# Designing a minibinder against GTPase HflX

This site on GTPase HflX from Stieleria varia mixes hydrophobic side chains with charged ones across helices, strands and loops. The chemical problem is to bury oily surface without leaving polar groups stripped of both water and partners.

Target sequence: MKVSESDVAGTRCIIAGLVSAKDKDAPQHIDEVEAMLTRLGATVVGRVVQRRGVSSAKKPGGVTKMNAPLRAATIIGAGKVDELAAMASDRQADTVIFVNPLKTSQESRLKEITGCRVLSLG

Starting minibinder, 67 residues: PLTPEEREEEEEIERKMEYVKEWLRNNPGASEDEKMWKRLRLVLLVLELQHARAQHAARAAAQAQQQ

Co-folded model of the target and the binder:
Amino acid sequence: MKVSESDVAGTRCIIAGLVSAKDKDAPQHIDEVEAMLTRLGATVVGRVVQRRGVSSAKKPGGVTKMNAPLRAATIIGAGKVDELAAMASDRQADTVIFVNPLKTSQESRLKEITGCRVLSLG
Amino acid sequence: PLTPEEREEEEEIERKMEYVKEWLRNNPGASEDEKMWKRLRLVLLVLELQHARAQHAARAAAQAQQQ
Repeated sequence: MKVSESDVAGTRCIIAGLVSAKDKDAPQHIDEVEAMLTRLGATVVGRVVQRRGVSSAKKPGGVTKMNAPLRAATIIGAGKVDELAAMASDRQADTVIFVNPLKTSQESRLKEITGCRVLSLG
Repeated sequence: PLTPEEREEEEEIERKMEYVKEWLRNNPGASEDEKMWKRLRLVLLVLELQHARAQHAARAAAQAQQQ
């Protein structure tokens, strides 16, 4: 999906996604994303970011399991998706800015659940 | 036509975009986390450039109406 300047100006956004627990700079990067969105005319009303521990993949049984996203349909887990949807309703968000790359099916699923337009920036 | 100030603004954004593109090209072995943030920054810089260009076009159109 093509993203244009008009897609974010005047919107109320939530920044969401899945980041590694090892990425100690993630909060700083999210602060930078928020600042850039604000310069473009968006209002960032919240963040719903899930941290995934890499060490959980080293358990004997867990190492052989497919591991990419916590959920294939949404990247983030069901509880976080519920949190995202609740925050969107509570804070009148119309747009979710997702930091991970999304397949079209993942974008559509998140849009269905949250009621927001979903923009993948990653 | 761009004013000198408008030209410098667009060129600065373009330089930042080139820096990020070059970083990604030169660092294929960087962590997936670092690359994700660089790609995200690149998308936001593209939006910033589009925003600047729209403002400069609106200024030019407003000046044409005064004539």

All structures and outcomes here are computed, with nothing measured in a laboratory. Each variant mutates the incumbent, the best binder so far, and is compared with it. Mutations lie in the binder's second helix unless stated otherwise.

## 1. p.Trp37Tyr

Can you tell whether p.Trp37Tyr damages the interface?

Prediction: Yes, binding likely suffers greatly. Binder Trp37 rests against target Val19, Ala26, His29 and Ile30 and hydrogen-bonds to target Asp23. Tyrosine yields no reliable pose, perhaps because its smaller ring cannot supply that packing and hydrogen bond together.

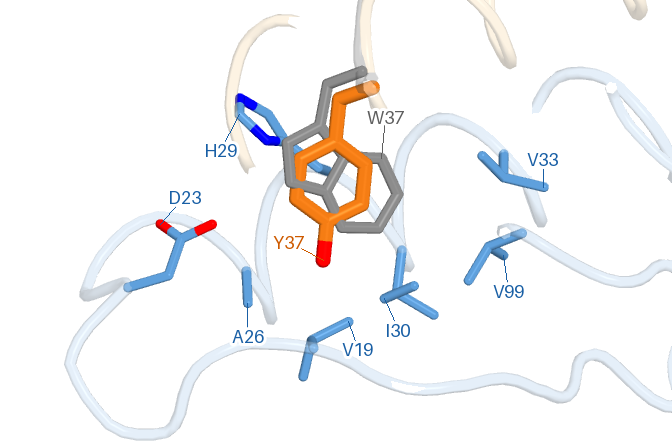
p.Trp37Tyr, with the old side chain gray, the new one orange, and target residues including Val19, Asp23 and His29 blue. These views use one predicted model apiece and draw its polar contacts as dashes; the text counts only contacts that most of the models share.

## 2. p.Trp37Gly and p.Glu48Leu

Would you expect p.Trp37Gly with p.Glu48Leu to destabilise the complex?

Prediction: Yes, it is likely severely destabilised. Glycine removes the binder's indole ring, while leucine replaces a glutamate that grazes target Met36, Arg39 and Leu40. No dependable pose emerges. The missing ring is the natural suspect, although neither mutation is isolated.

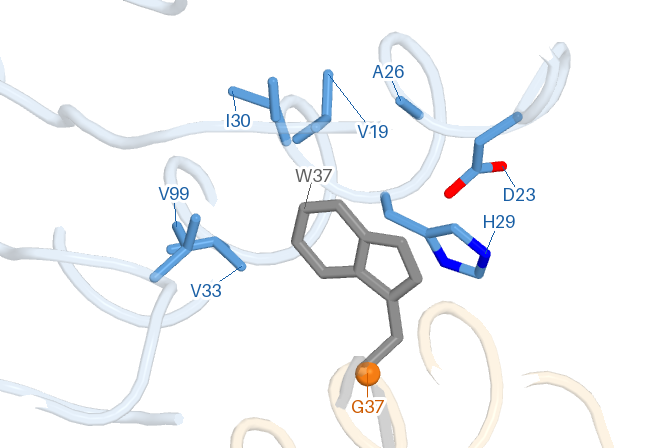
p.Trp37Gly, laid onto the earlier pose, near target Val19, Asp23 and His29.

## 3. p.Leu45Met

Is p.Leu45Met predicted to improve on the incumbent?

Prediction: No, they are roughly equal, and the incumbent stays. Binder Leu45 leans against target Met36, which the new methionine only brushes. Close packing here appears dispensable.

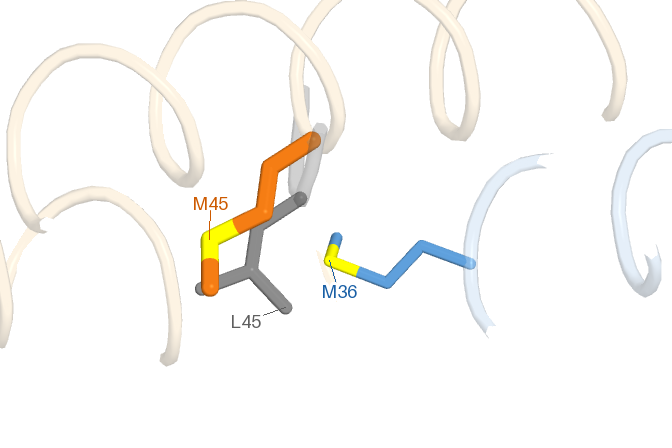
p.Leu45Met beside target Met36.

## 4. p.Leu44Met

If you try p.Leu44Met, what do you anticipate for binding?

Prediction: An improvement, and the mutation is carried forward. Like leucine, binder Met44 contacts target Val33, Met36 and Leu37, although binder positions 40 and 44 both lose target Leu121. Flexible methionine may fit this hydrophobic patch more comfortably, but the contacts alone do not explain the gain.

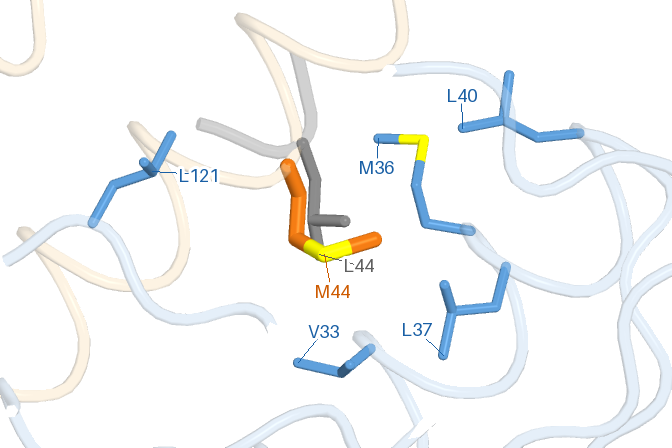
p.Leu44Met among target Val33, Met36, Leu37 and Leu121.

## 5. p.Gln50Glu

Does p.Gln50Glu damage the interface?

Prediction: No, binding likely holds, and the incumbent stays. Binder Gln50 skims target Ser6, whereas glutamate hydrogen-bonds to the backbone of target Glu5. The pose shifts, gaining packing at target Leu121 and Ser4 but losing some at target Ile30, Val33 and Val99. These changes may cancel.

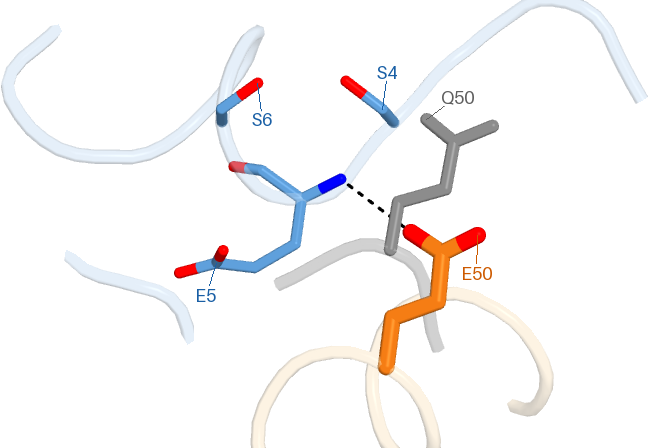
p.Gln50Glu near target Ser4, Glu5 and Ser6.

## 6. p.Glu48Lys

Would you expect p.Glu48Lys to destabilise the complex?

Prediction: Yes, a large loss of stability is likely. In the incumbent, binder Glu48 forms a salt bridge with target Arg39 and touches target Leu40. The lysine variant cannot be placed with confidence, plausibly because reversing the charge turns attraction into repulsion.

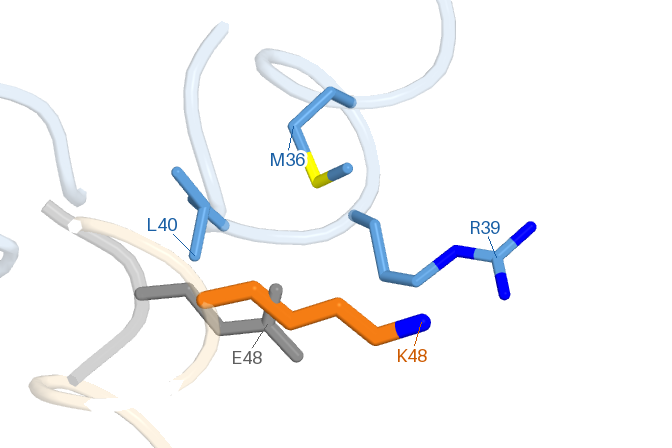
p.Glu48Lys near target Met36, Arg39 and Leu40.

## 7. p.Val46Ala and p.Leu47Phe

Is p.Val46Ala with p.Leu47Phe predicted to beat the incumbent?

Prediction: No, it is a large step backward, with no trustworthy pose. Binder Val46 has no lasting target contact, while binder Leu47 lightly meets target Ser6, Val8 and Leu40. A rigid phenyl ring may crowd that space, but the alanine could also contribute.

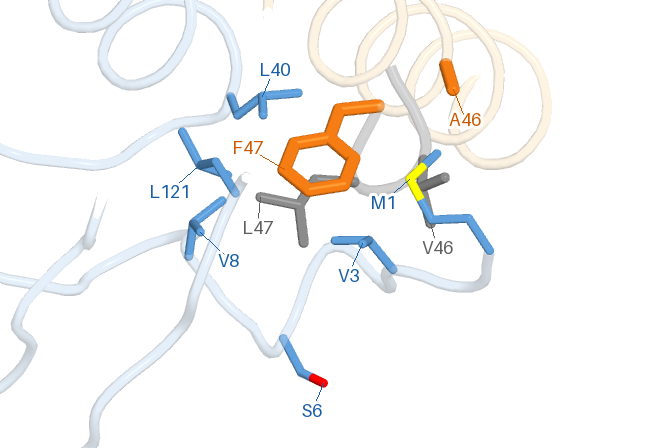
p.Leu47Phe and p.Val46Ala with target Val3, Ser6, Val8 and Leu40.

## 8. p.Met36Leu

What do you anticipate for binding with p.Met36Leu?

Prediction: A decline. Binder Met36 packs against target Val99, whereas leucine only grazes target Val99 and Asn100. Binder Trp37 also loses target Val99, and new contacts with target Met1 and Leu121 do not compensate. The shorter, branched leucine may lack the necessary reach.

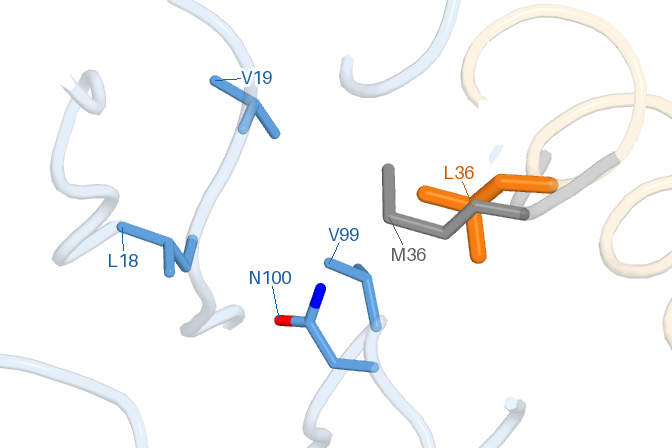
p.Met36Leu near target Val99 and Asn100.

## 9. p.Pro1Asn and p.Glu48Leu

Can you tell whether p.Pro1Asn with p.Glu48Leu damages the interface?

Prediction: No, binding likely benefits, and both mutations are carried forward. Binder Leu48 trades the salt bridge for packing against target Arg39, keeping target Leu40. The pose shifts, restoring contact with target Leu121 while trimming that of binder Trp37.

Arginine's hydrocarbon stem can suit a nonpolar partner. Binder position 1, in a loop, has no persistent target contact either way, so leucine is the likelier cause, though it is not tested alone.

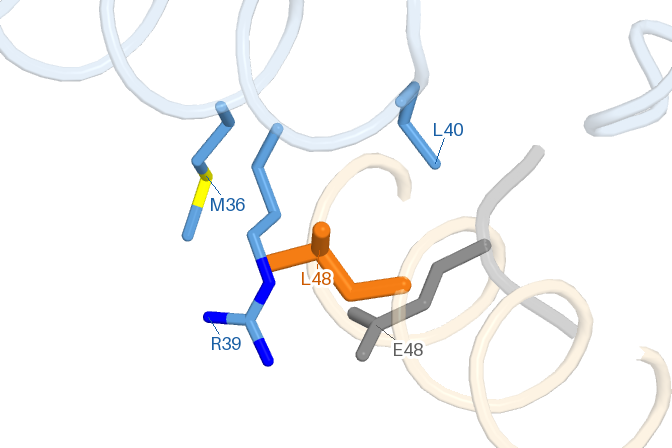
p.Glu48Leu beside target Met36, Arg39 and Leu40.

## 10. p.Ala54Ser

Would you expect p.Ala54Ser to destabilise the complex?

Prediction: No, stability likely stays the same, and alanine is retained. Either side chain scarcely reaches target Glu5, so the added hydroxyl probably remains in water at the interface's edge.

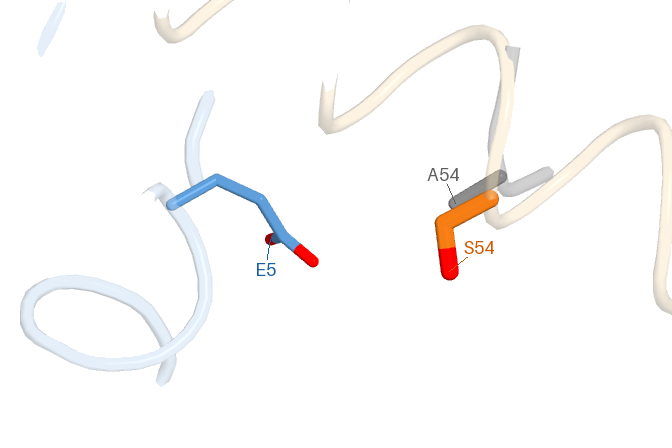
p.Ala54Ser near target Glu5.

## 11. p.Val43Ile and p.His51Asn

Is p.Val43Ile with p.His51Asn predicted to be an improvement?

Prediction: No, it is a major setback. Binder His51 hydrogen-bonds to target Glu5 and contacts target Leu40; asparagine keeps only the latter. As the pose shifts, binder position 43 moves from target Met1 to Leu121, and binder Gln50 loses its bond to the target Glu5 backbone. Releasing that glutamate may be costly, but either mutation could be responsible.

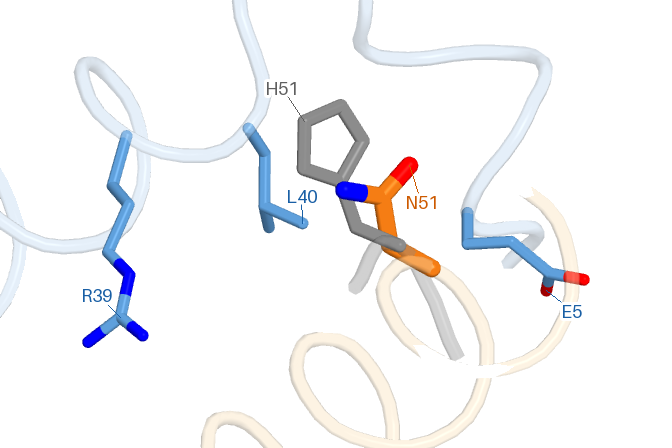
p.His51Asn near target Glu5, Arg39 and Leu40.

## 12. p.Trp37Asn

If you try p.Trp37Asn, what happens to binding?

Prediction: A steep decline, with no credible pose. Asparagine could in principle donate a hydrogen bond to target Asp23, as binder Trp37 does, but has no broad ring to cover target Val19, Ala26 and His29. A donor alone seems insufficient.

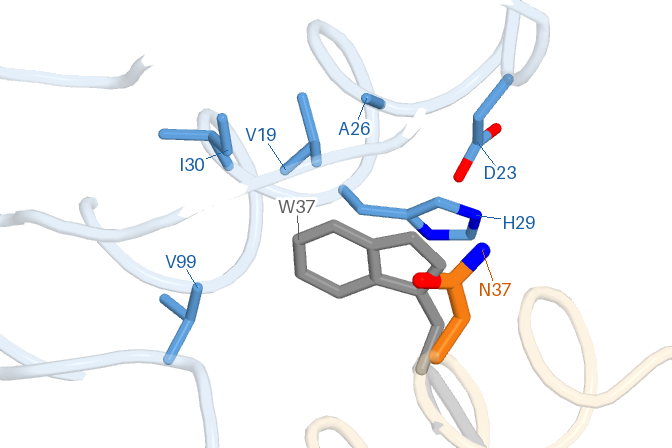
p.Trp37Asn, laid onto the earlier pose, near target Val19, Asp23, Ala26 and His29.

## 13. p.Trp37Ile and p.Gln50His

Does p.Trp37Ile with p.Gln50His damage the interface?

Prediction: Yes, binding likely suffers badly. The binder adopts a different pose in which these positions swap partners: Ile37 meets target Ser4, Glu5 and Leu40, while binder position 50 leaves target Glu5 to hydrogen-bond with target Asp23. Hydrophobicity alone may not replace tryptophan, though the histidine clouds that inference.

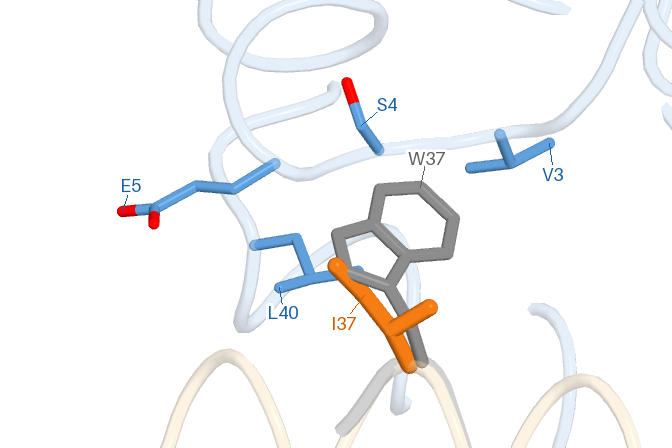
p.Trp37Ile, with the old binder laid onto the new pose, near target Ser4, Glu5 and Leu40.

## 14. p.Leu45Gly and p.His51Asn

Would you expect p.Leu45Gly with p.His51Asn to destabilise the complex?

Prediction: No, stability is likely similar, and the incumbent stays. The pose, however, is different. Binder position 45 loses target Met36. Binder Asn51 leaves target Glu5 and Leu40, hydrogen-bonds to the backbone of target Leu18 and Ser20, and contacts target Val19 and Met66. These new partners may compensate, so the tie says little about asparagine in the previous pose.

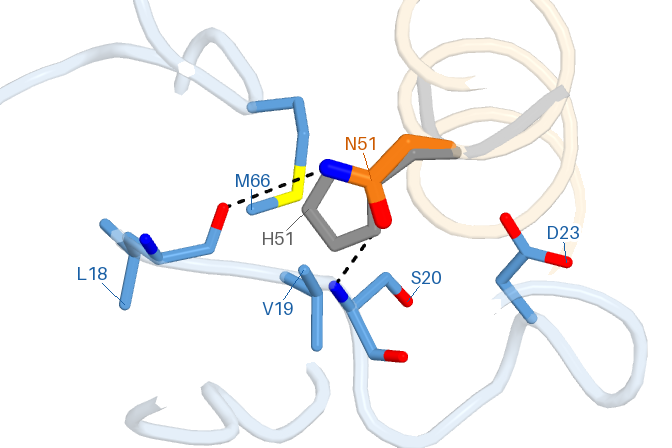
p.His51Asn, with the old binder laid onto the new pose, near target Leu18, Val19, Ser20 and Met66.

## 15. p.Met36Phe and p.Met44Leu

Is p.Met36Phe with p.Met44Leu predicted to improve on the incumbent?

Prediction: Yes, an improvement, and both mutations are carried forward. Binder Phe36 presses against target Val99, which the incumbent's methionine only brushes. The restored binder Leu44 exchanges target Leu37 for Val33, keeping target Met36 and Leu121. The aromatic ring's reach may help, but the two effects are not separated.

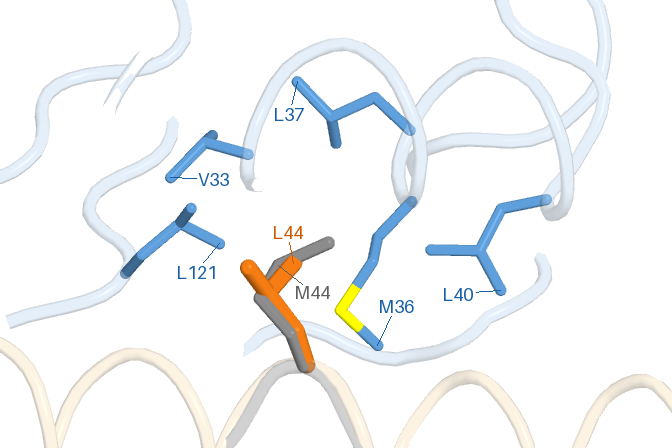
p.Met44Leu among target Val33, Met36, Leu37 and Leu121.

## 16. p.Gln50Glu and p.His51Arg

What do you anticipate for binding from p.Gln50Glu with p.His51Arg?

Prediction: Essentially no change, so neither is kept. Binder Glu50 preserves the bond to the target Glu5 backbone. Binder Arg51 replaces histidine's hydrogen bond to that glutamate with a salt bridge and still contacts target Arg39 and Leu40. The new pair seems to do much the same job.

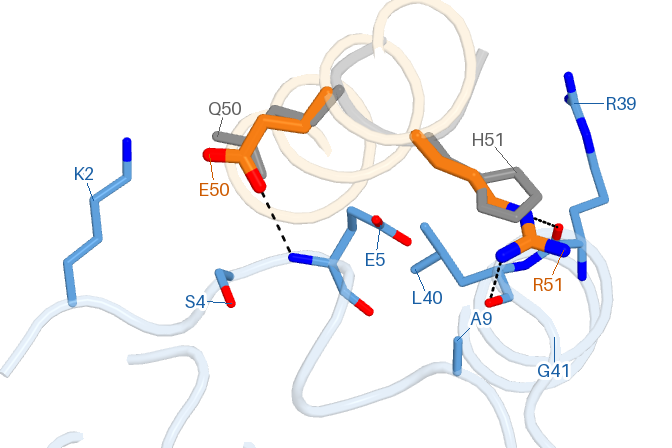
p.His51Arg and p.Gln50Glu near target Glu5, Arg39 and Leu40.

## 17. p.Phe36Leu and p.Leu40Asp

Can you tell whether p.Phe36Leu with p.Leu40Asp damages the interface?

Prediction: Yes, binding likely suffers heavily. Binder position 36 slips from target Val99 to Asn100 and Pro101. Binder Asp40 keeps leucine's neighbours, target Val99 and Leu121, and adds a hydrogen bond to the target Gly122 backbone. Burying a charge there probably costs more than that bond repays, and losing the phenyl ring may add to the damage.

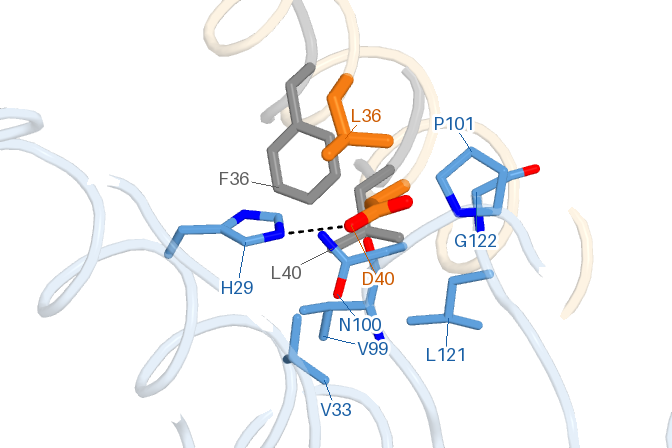
p.Leu40Asp and p.Phe36Leu near target Val99, Asn100, Leu121 and Gly122.

## 18. p.Phe36Glu and p.Leu44Ile

Would you expect p.Phe36Glu with p.Leu44Ile to destabilise the complex?

Prediction: Yes, it is likely strongly destabilised. Binder Glu36 loses target Val99 and finds no stable partner, while binder Ile44 retains target Val33, Met36 and Leu121. Replacing a hydrophobic contact with a charge is the likelier cause, although isoleucine's branching near the backbone may also disturb the helix.

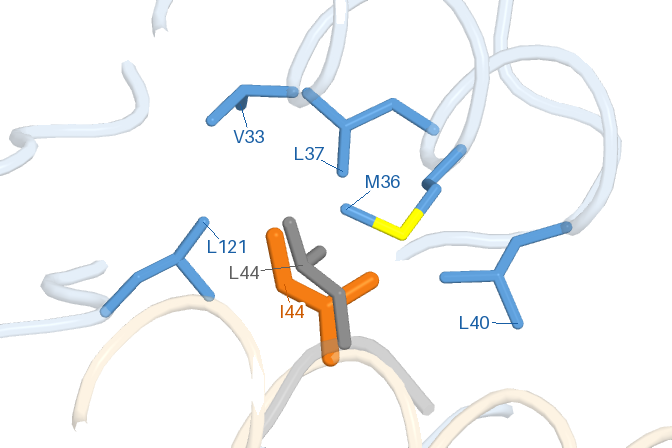
p.Leu44Ile among target Val33, Met36 and Leu121.

## The resulting design

Variant 15 is the overall best, with this sequence: NLTPEEREEEEEIERKMEYVKEWLRNNPGASEDEKFWKRLRLVLLVLLLQHARAQHAARAAAQAQQQ

It carries p.Pro1Asn, p.Met36Phe and p.Glu48Leu, with binder position 44 back at leucine. Its interface is confidently modelled and predicted to be far better than the starting one.

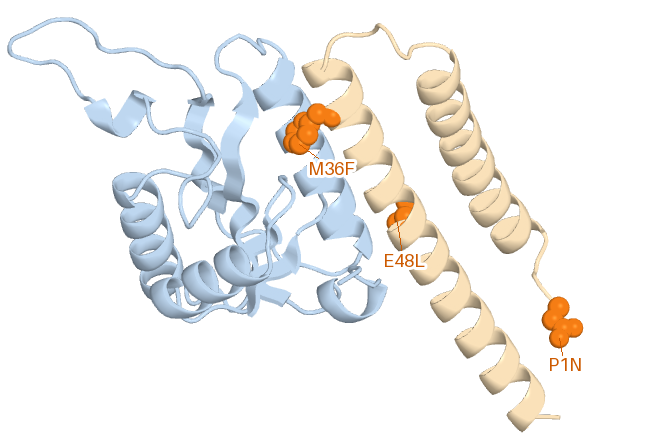
The final complex, target pale blue and binder pale orange, with side chains that differ from the start as orange spheres.

## What this target wants

The predictions favor a helix with a hydrophobic face anchored by binder Trp37, which combines broad packing with a hydrogen bond to target Asp23. Every variant replacing it fares far worse.

Along that face, they favor a long or aromatic nonpolar side chain at binder position 36, reaching target Val99. Leucine at binder position 40 and leucine or methionine at 44 cover the patch around target Val33 and Leu121. Binder position 48 suits leucine, or glutamate, beside target Arg39. Histidine or arginine at binder position 51, with glutamine or glutamate at 50, holds target Glu5. Binder positions 45 and 54 tolerate modest changes.

In the binder, the predictions argue against lysine at 48 and leucine at 36. Paired mutations also caution, less conclusively, against acidic residues at 36 or 40 and phenylalanine at 47.